# A nanobody against a red algal sulfhydryl oxidase

Our target was a sulfhydryl oxidase from Rhodophyta, possibly just one domain of it: MQAVAENDRMGGAKASDGAGAESSEENAVDRETLGRATWTFLHTLAAAYPERPSVERQRKTSLFMTLFAELYPCETCADGFQEIVANHPPRTQSNAAFARWMCEVHNEVNVSIGKPVYDCSRASERWGTCESCKGHEKELDDFLSIANLPGGAKSKK

We started from this nanobody: QVQLQESGGGLVQAGGSLKLSCTASGLTSSIHSMGWFRQIARKKREFVASIFTTDGSTNYLDSVKGRFIISRDDAKNTLYLQMNSLKPEDTAVYYCAAGVAILKSTDESRFQYWGQGTQVTVSS

This is the structural model for those sequences.
């Protein structure tokens, strides 16, 4: 997200030490920190995605990615991510397809900012599930249903 | 990690034809686009043609449209450029390129893997 409009480096959290934020609030989050947290979340979401998702889960996941791109709190980053999602819609038919799609989107962002790219045939070796968060897909489905989103009738896995 | 090898360059008279090949090897499953660029002496490398591997869509430099045909053979991991009605202005080193980027673009910065280039010379 941050990367379509900006320079995003894996693990480079300290680039914003006071220089760009000296006129900002002391609790501000810099773009690199936001970006790393975002990719951690997105790749974990993809790794936990069902192997055989229901039609409803597929629809919810596509909607989520569209809304996520629109609402990302960096306007130029969000514009870039929206372009990516519009031209390369989420592949939500399986865990492997969605995880690979997420890696491809990450590479698109890295290409735009000149960062190295990943081999998406090996995405699972780089990004895994949250072992302490078992049941993640159920929690997401419940959240989307409670939020009363389009197509947000309570879903089943 | 992806390696590209061009072949098929050479000398040809104006009006003639030539077919370039580019064989990809290594971790090619991440490639979403392949294309040809050319470098005319003392000029910036310019886009010639590309093919998007997911849907087969193609794009061409305006000056070669209708004369050049890009195609690929997925079974052989080989990209082709059929060049017809060649002109002296087509004289250049032709480079095969491959990229992981998913948005269609003709910009060379979006291609991560490059061949060594093959010379095409079109005589009057």
């Amino acid at each position: 997200m941050q990367a379509v409009a900006e320079n995003d480096r894996m693990g480079g959290a300290k680039a914003s030490d006071g220089a760009g934020a000296e006129s900002s609030e002391e609790n501000a989050v810099d773009r690199e920190t936001l970006g790393r947290a975002t990719w951690t979340f997105l790749h974990t979401l993809a790794a936990a995605y069902p192997e055989r998702p229901s039609v409803e889960r597929q629809r919810k996941t596509s909607l989520f990615m569209t809304l996520f791109a629109e609402l990302y709190p960096c306007e130029t980053c969000a514009d870039g991510f929206q372009e990516i999602v519009a031209n390369h819609p989420p592949r939500t038919q399986s865990n492997a397809a969605f995880a690979r799609w997420m890696c491809e989107v990450h590479n698109e962002v890295n290409v735009s900012i000149g960062k190295p790219v990943y081999d998406c045939s090996r995405a699972s070796e780089r990004w895994g599930t949250c072992e302490s968060c078992k049941g993640h897909e159920k929690e997401l489905d419940d959240f989307l249903s409670i939020a009363n989103l389009p197509g947000g009738a309570k879903s089943k896995k | 990690q992806v390696q590209l090898q061009e072949s098929g360059g050479g000398l040809v008279q104006a009006g003639g034809s030539l077919k370039l090949s580019c064989t990809a090897s290594g971790l090619t499953s991440s490639i979403h686009s392949m294309g040809w660029f050319r470098q005319i002496a003392r000029k910036k490398r310019e886009f010639v043609a590309s093919i998007f591997t997911t849907d087969g869509s193609t794009n061409y430099l305006d000056s070669v449209k209708g004369r050049f045909i890009i195609s690929r053979d997925d079974a052989k991991n080989t990209l082709y450029l059929q060049m017809n009605s060649l002109k002296p202005e087509d004289t250049a080193v032709y480079y095969c390129a491959a990229g992981v980027a998913i948005l269609k673009s003709t910009d060379e910065s979006r291609f991560q893997y490059w061949g060594q280039g093959t010379q095409v010379t079109v005589s009057s």

The site combined a helical surface, including the target's E83, I84, N87, R100, E104, E108 and V111, with loop residues H88 and V117 to S121. The nanobody's CDR1 lay by R100, E104 and D119, while its CDR3 stretched from I84 to V117. Numbering runs sequentially along each chain, with no antibody scheme.

Every structure and binding effect you will meet here was computed, and none was measured. Each candidate was built on the best design so far, which I'll call the baseline, and compared with it.

## The two binding loops

Let's begin with S30->N in CDR1. The serine hydrogen-bonded to the target's D119 and to the backbone of C120. The candidate was predicted to bind about as well as the baseline, which stayed in place. Asparagine kept both bonds, added one to the target's R100 and packed against D119 and C120. Those extra contacts brought no evident gain, so either compact polar residue seemed to serve.

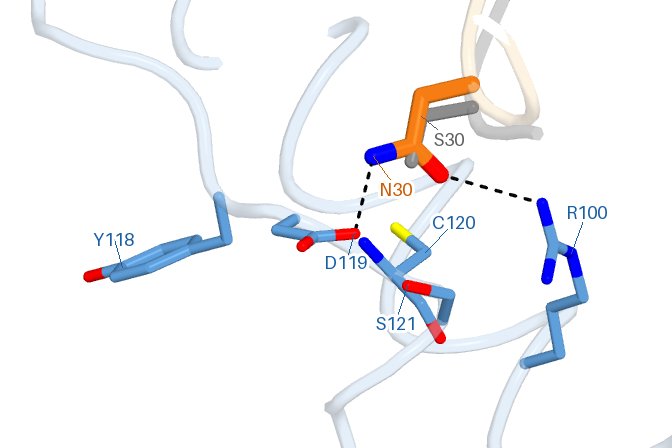
S30->N beside the target's R100, D119 and C120, with the old side chain gray, the new one orange and target residues blue, as in all the close-ups. Dashes in these pictures mark polar contacts in a single prediction; the text goes by what most predictions agree on, which may be fewer bonds.

Over in CDR3 came L103->M. The leucine rested against the target's E83, I84, N87 and E108, and its backbone hydrogen-bonded to E108. The change was predicted to benefit binding, and it entered the baseline. Methionine kept the same partners, while the binder's neighboring I102 gained a backbone hydrogen bond to the target's H88. Perhaps the flexible, unbranched side chain let the loop settle more comfortably.

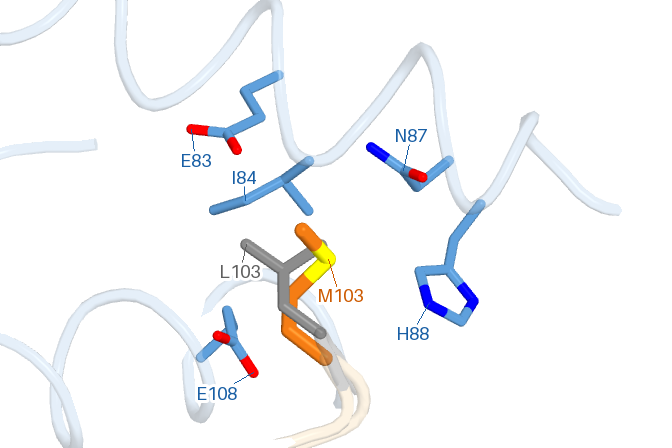
L103->M among the target's E83, I84, N87, H88 and E108.

Next was S29->Y/H32->R/R110->Y. The binder's S29 made a backbone hydrogen bond to the target's R100, H32 packed against and hydrogen-bonded to E104, and R110 formed a salt bridge with E108 while lying against V111. The predicted effect was a large reduction in binding, with no reliable placement of the nanobody. Losing the salt bridge or crowding CDR1 could each have hurt, but we couldn't separate the three changes.

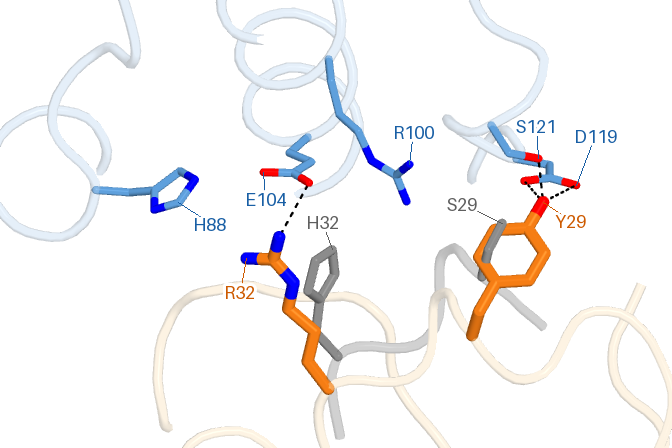
S29->Y and H32->R with the target's R100, E104 and D119.

Now consider I102->E. This isoleucine sat against the target's H88, E104 and E108, with backbone hydrogen bonds to H88 and E108. Modelled engagement of the target waned sharply, and no trustworthy complex emerged. The change would have exchanged hydrophobic packing for a negative charge between two target glutamates, so repulsion was a likely cause.

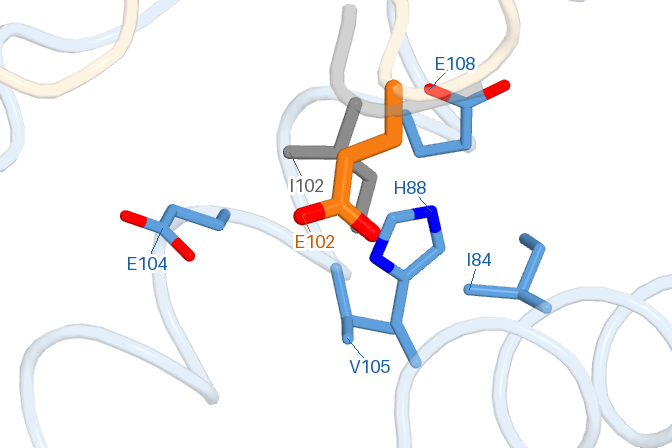
I102->E laid onto the earlier design's pose, among the target's H88, E104, V105 and E108.

In S30->K/V100->N/Q112->I, the serine was again the partner of the target's D119 and C120. The binder's V100 packed against the target's N107 and V117, and its Q112 also leaned on V117. The complex was predicted to be far looser than the baseline's, and its geometry was uncertain. A long lysine might not have fitted, or asparagine might have spoiled a nonpolar contact; no single change could be blamed.

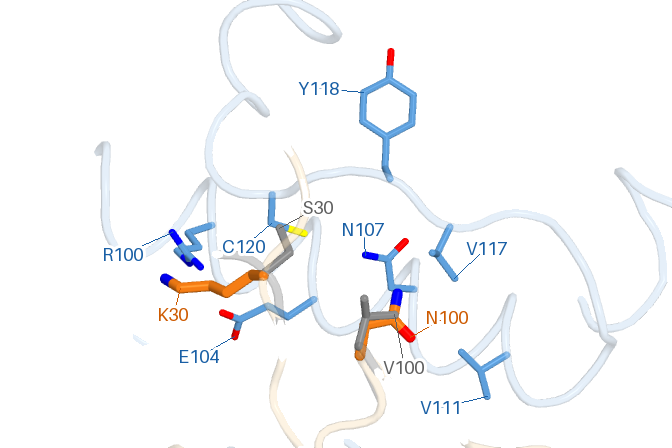
S30->K and V100->N laid onto the earlier design's pose, near the target's R100, N107, V117 and C120.

## CDR1 at the target's R100 and D119

What about S30->R alone, replacing the serine that bonded to the target's D119 and C120? This binder was predicted to be much looser than the baseline, with no dependable binding arrangement. You might have expected arginine to pair with D119, but the target's own R100 was also close. Length and positive charge probably both counted against it, which would fit the lysine-bearing candidate too.

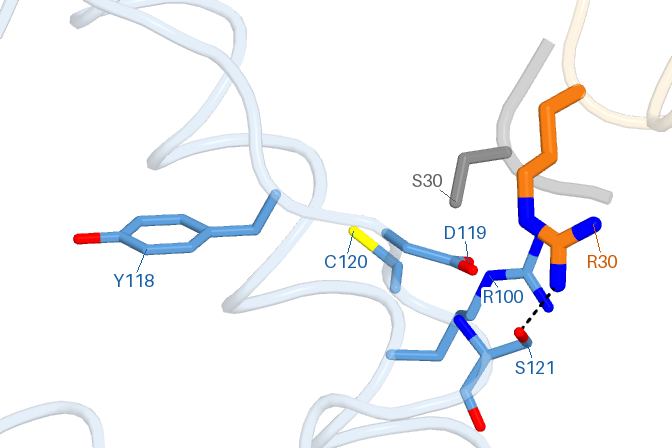
S30->R near the target's R100, D119 and C120.

One position back, S29->P replaced a serine that held the target's R100 through its backbone. For predicted binding, the change was neutral, and we kept the baseline. Proline preserved that hydrogen bond and added packing against the target's S121. The serine hydroxyl was apparently dispensable here.

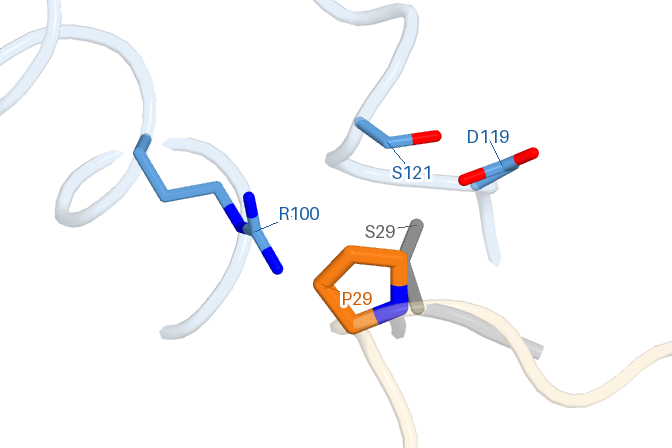
S29->P with the target's R100, D119 and S121.

Then came L27->M/S29->D/S30->N. The leucine only grazed the target's D119 and R122, while the two serines made their bonds to R100, D119 and C120. The computed effect on binding was an improvement, and all three changes were carried forward.

M27 now packed against the target's D119. D29 kept the backbone bond to R100 and added a salt bridge with it, and N30 kept the serine's bonds while also packing against D119. The salt bridge is an attractive explanation, especially as S30->N alone had been neutral on an earlier baseline, but no candidate isolated it.

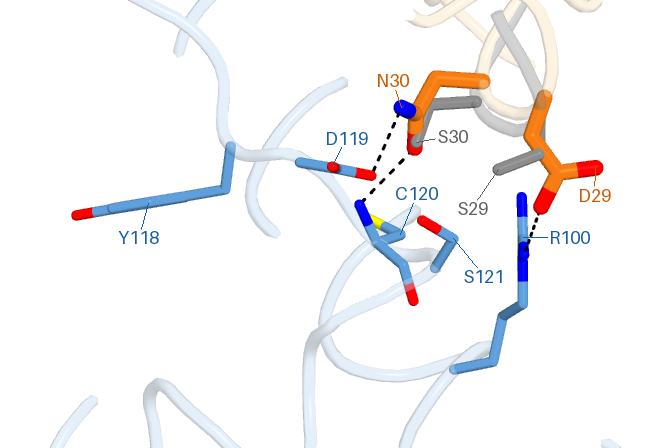
S29->D and S30->N beside the target's R100, D119 and C120.

## CDR3 along the target's helices

Back in CDR3, R110->K altered the residue that paired with the target's E108 and lay against V111. Predicted engagement was essentially unchanged, so arginine stayed. Lysine kept the salt bridge but lost the packing against V111; the binder's A101 also let go of V111, while its Q112 picked it up. This suggested that the charge mattered more than the exact packing.

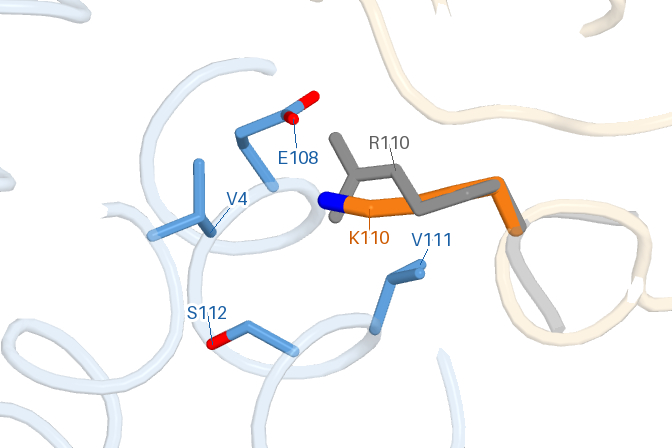
R110->K near the target's E108, V111 and S112.

With M103->W we returned to the methionine nestled against the target's E83, I84, N87 and E108. The modelled complex was far looser than the baseline's, and the nanobody had no convincing position. A spot that accepted leucine and methionine probably could not accommodate a broad, rigid indole ring.

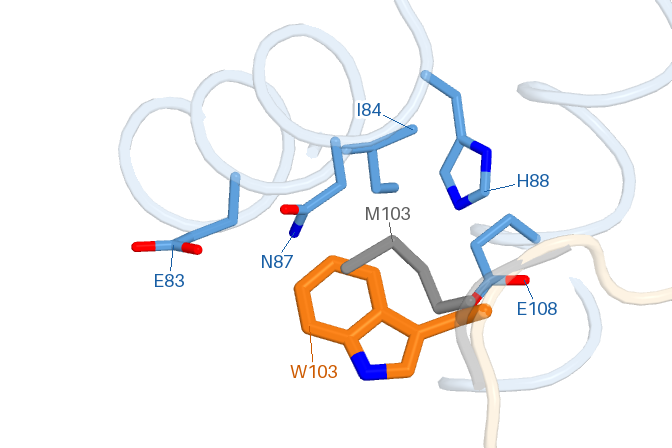
M103->W among the target's E83, I84, N87 and E108.

Q112->N shortened a binder glutamine that by now only brushed the target's V111. This binder was predicted to be tighter, and it became the baseline. The asparagine had just glancing contact with V111 and V117, and the binder's I102 lost its packing against the target's V105. The contacts did not explain the gain.

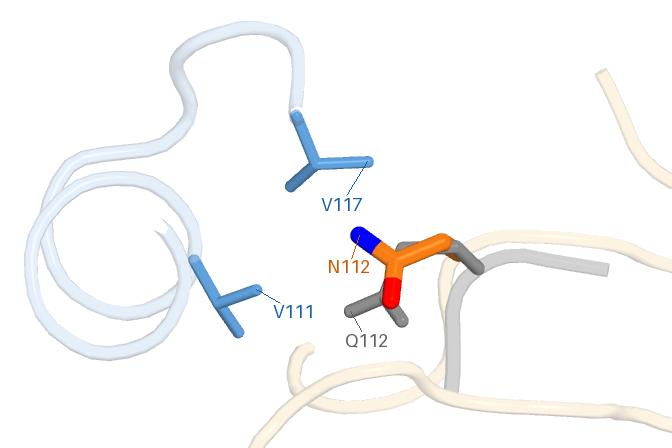
Q112->N near the target's V111 and V117.

Next, M103->E replaced the methionine that packed on the target's E83, I84, N87 and E108. The change was predicted to be strongly detrimental to binding. Glutamate kept the backbone bond to E108 and packed against H88 and E108, but it gave up E83, I84 and N87, and the binder's I102 lost its bond to H88. The new carboxylate also sat close to that of E108, so repulsion probably compounded the lost packing.

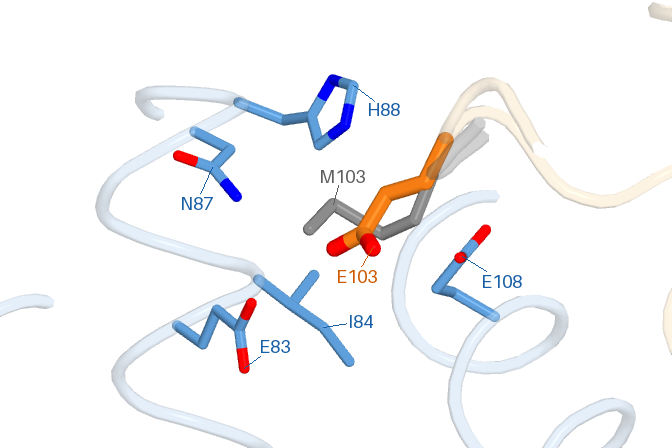
M103->E among the target's E83, I84, N87, H88 and E108.

R110->L put leucine where arginine had bridged to the target's E108 and rested on V111. The computed effect was a steep reduction in binding, without a credible bound structure. Leucine might suit a valine neighbor, but it cannot form a salt bridge. Taken with the tolerated lysine and the tyrosine-bearing candidate, this pointed to a need for positive charge.

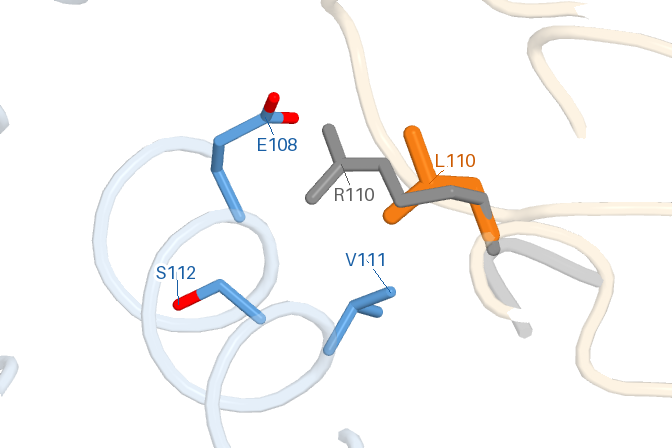
R110->L near the target's E108, V111 and S112.

A101->G removed a binder methyl group that packed against the target's V111. Predicted engagement strengthened, and glycine joined the baseline. It made only faint contact with E108 and V111, but the binder's I102 regained its packing against V105. Less bulk or more backbone freedom may have helped the loop seat its isoleucine.

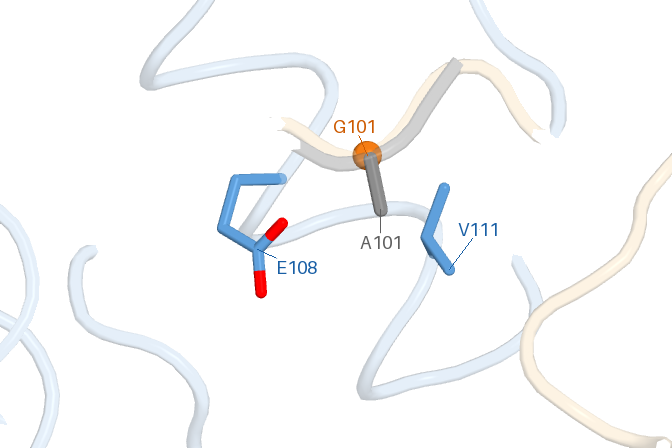
A101->G beside the target's E108 and V111.

## Across CDR1 and CDR3

N30->H/G101->N/I102->W involved both loops. The asparagine had bonded to the target's D119 and C120, the glycine had skimmed E108 and V111, and the isoleucine had packed among H88, E104, V105 and E108. The complex was predicted to be far looser, with no well-defined arrangement, and the baseline stood. All three changes added bulk, so crowding was plausible, though we couldn't say where.

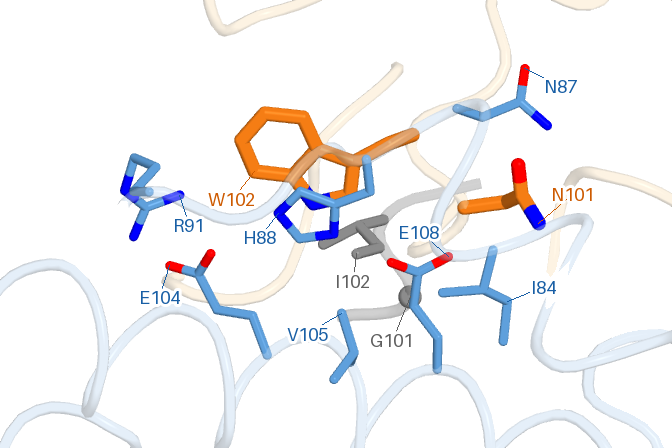
G101->N and I102->W with the target's H88, E104, V105 and E108.

## What the target wants

The best design overall carried L27->M/S29->D/S30->N/A101->G/L103->M/Q112->N: QVQLQESGGGLVQAGGSLKLSCTASGMTDNIHSMGWFRQIARKKREFVASIFTTDGSTNYLDSVKGRFIISRDDAKNTLYLQMNSLKPEDTAVYYCAAGVGIMKSTDESRFNYWGQGTQVTVSS

It was predicted to bind far better than the starting nanobody, and its modelled interface was confident. Even so, the binder's D29 lay near the like charge of the target's D119, and its H32 packed against E104 without the original hydrogen bond.

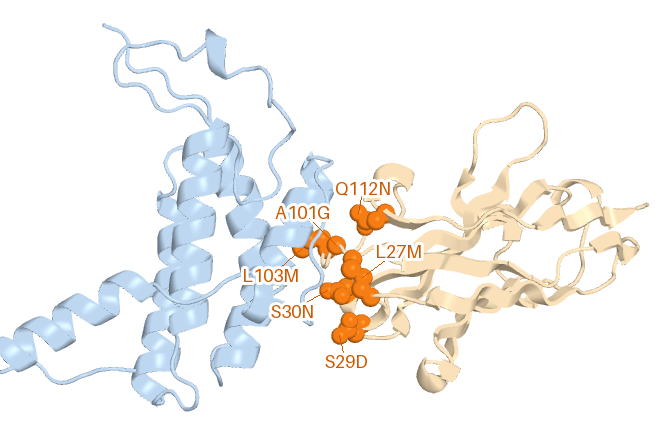
The whole final complex, with the target pale blue, the binder pale orange and the side chains that differ from the start as orange spheres.

So what did the predictions favor? In CDR3, they favored moderately sized hydrophobic side chains at the binder's 102 and 103: isoleucine against the target's H88, E104, V105 and E108, and methionine against E83, I84 and N87, with both backbones bonded to E108. They also favored arginine or lysine at binder position 110 to pair with E108, glycine at 101 and, for unclear reasons, asparagine at 112. The binder's V100 remained against the target's N107 and V117, though it was never varied alone.

In CDR1, they favored a compact hydrogen-bonding residue at 30, facing the target's D119 and C120. Methionine at 27 and an aspartate at 29 paired with the target's R100 were supported only as a group with asparagine at 30. The things to avoid, by these predictions, were a negative charge at binder position 102 or 103, a bulky ring at 103, a long positive side chain at 30 and loss of the positive charge at 110.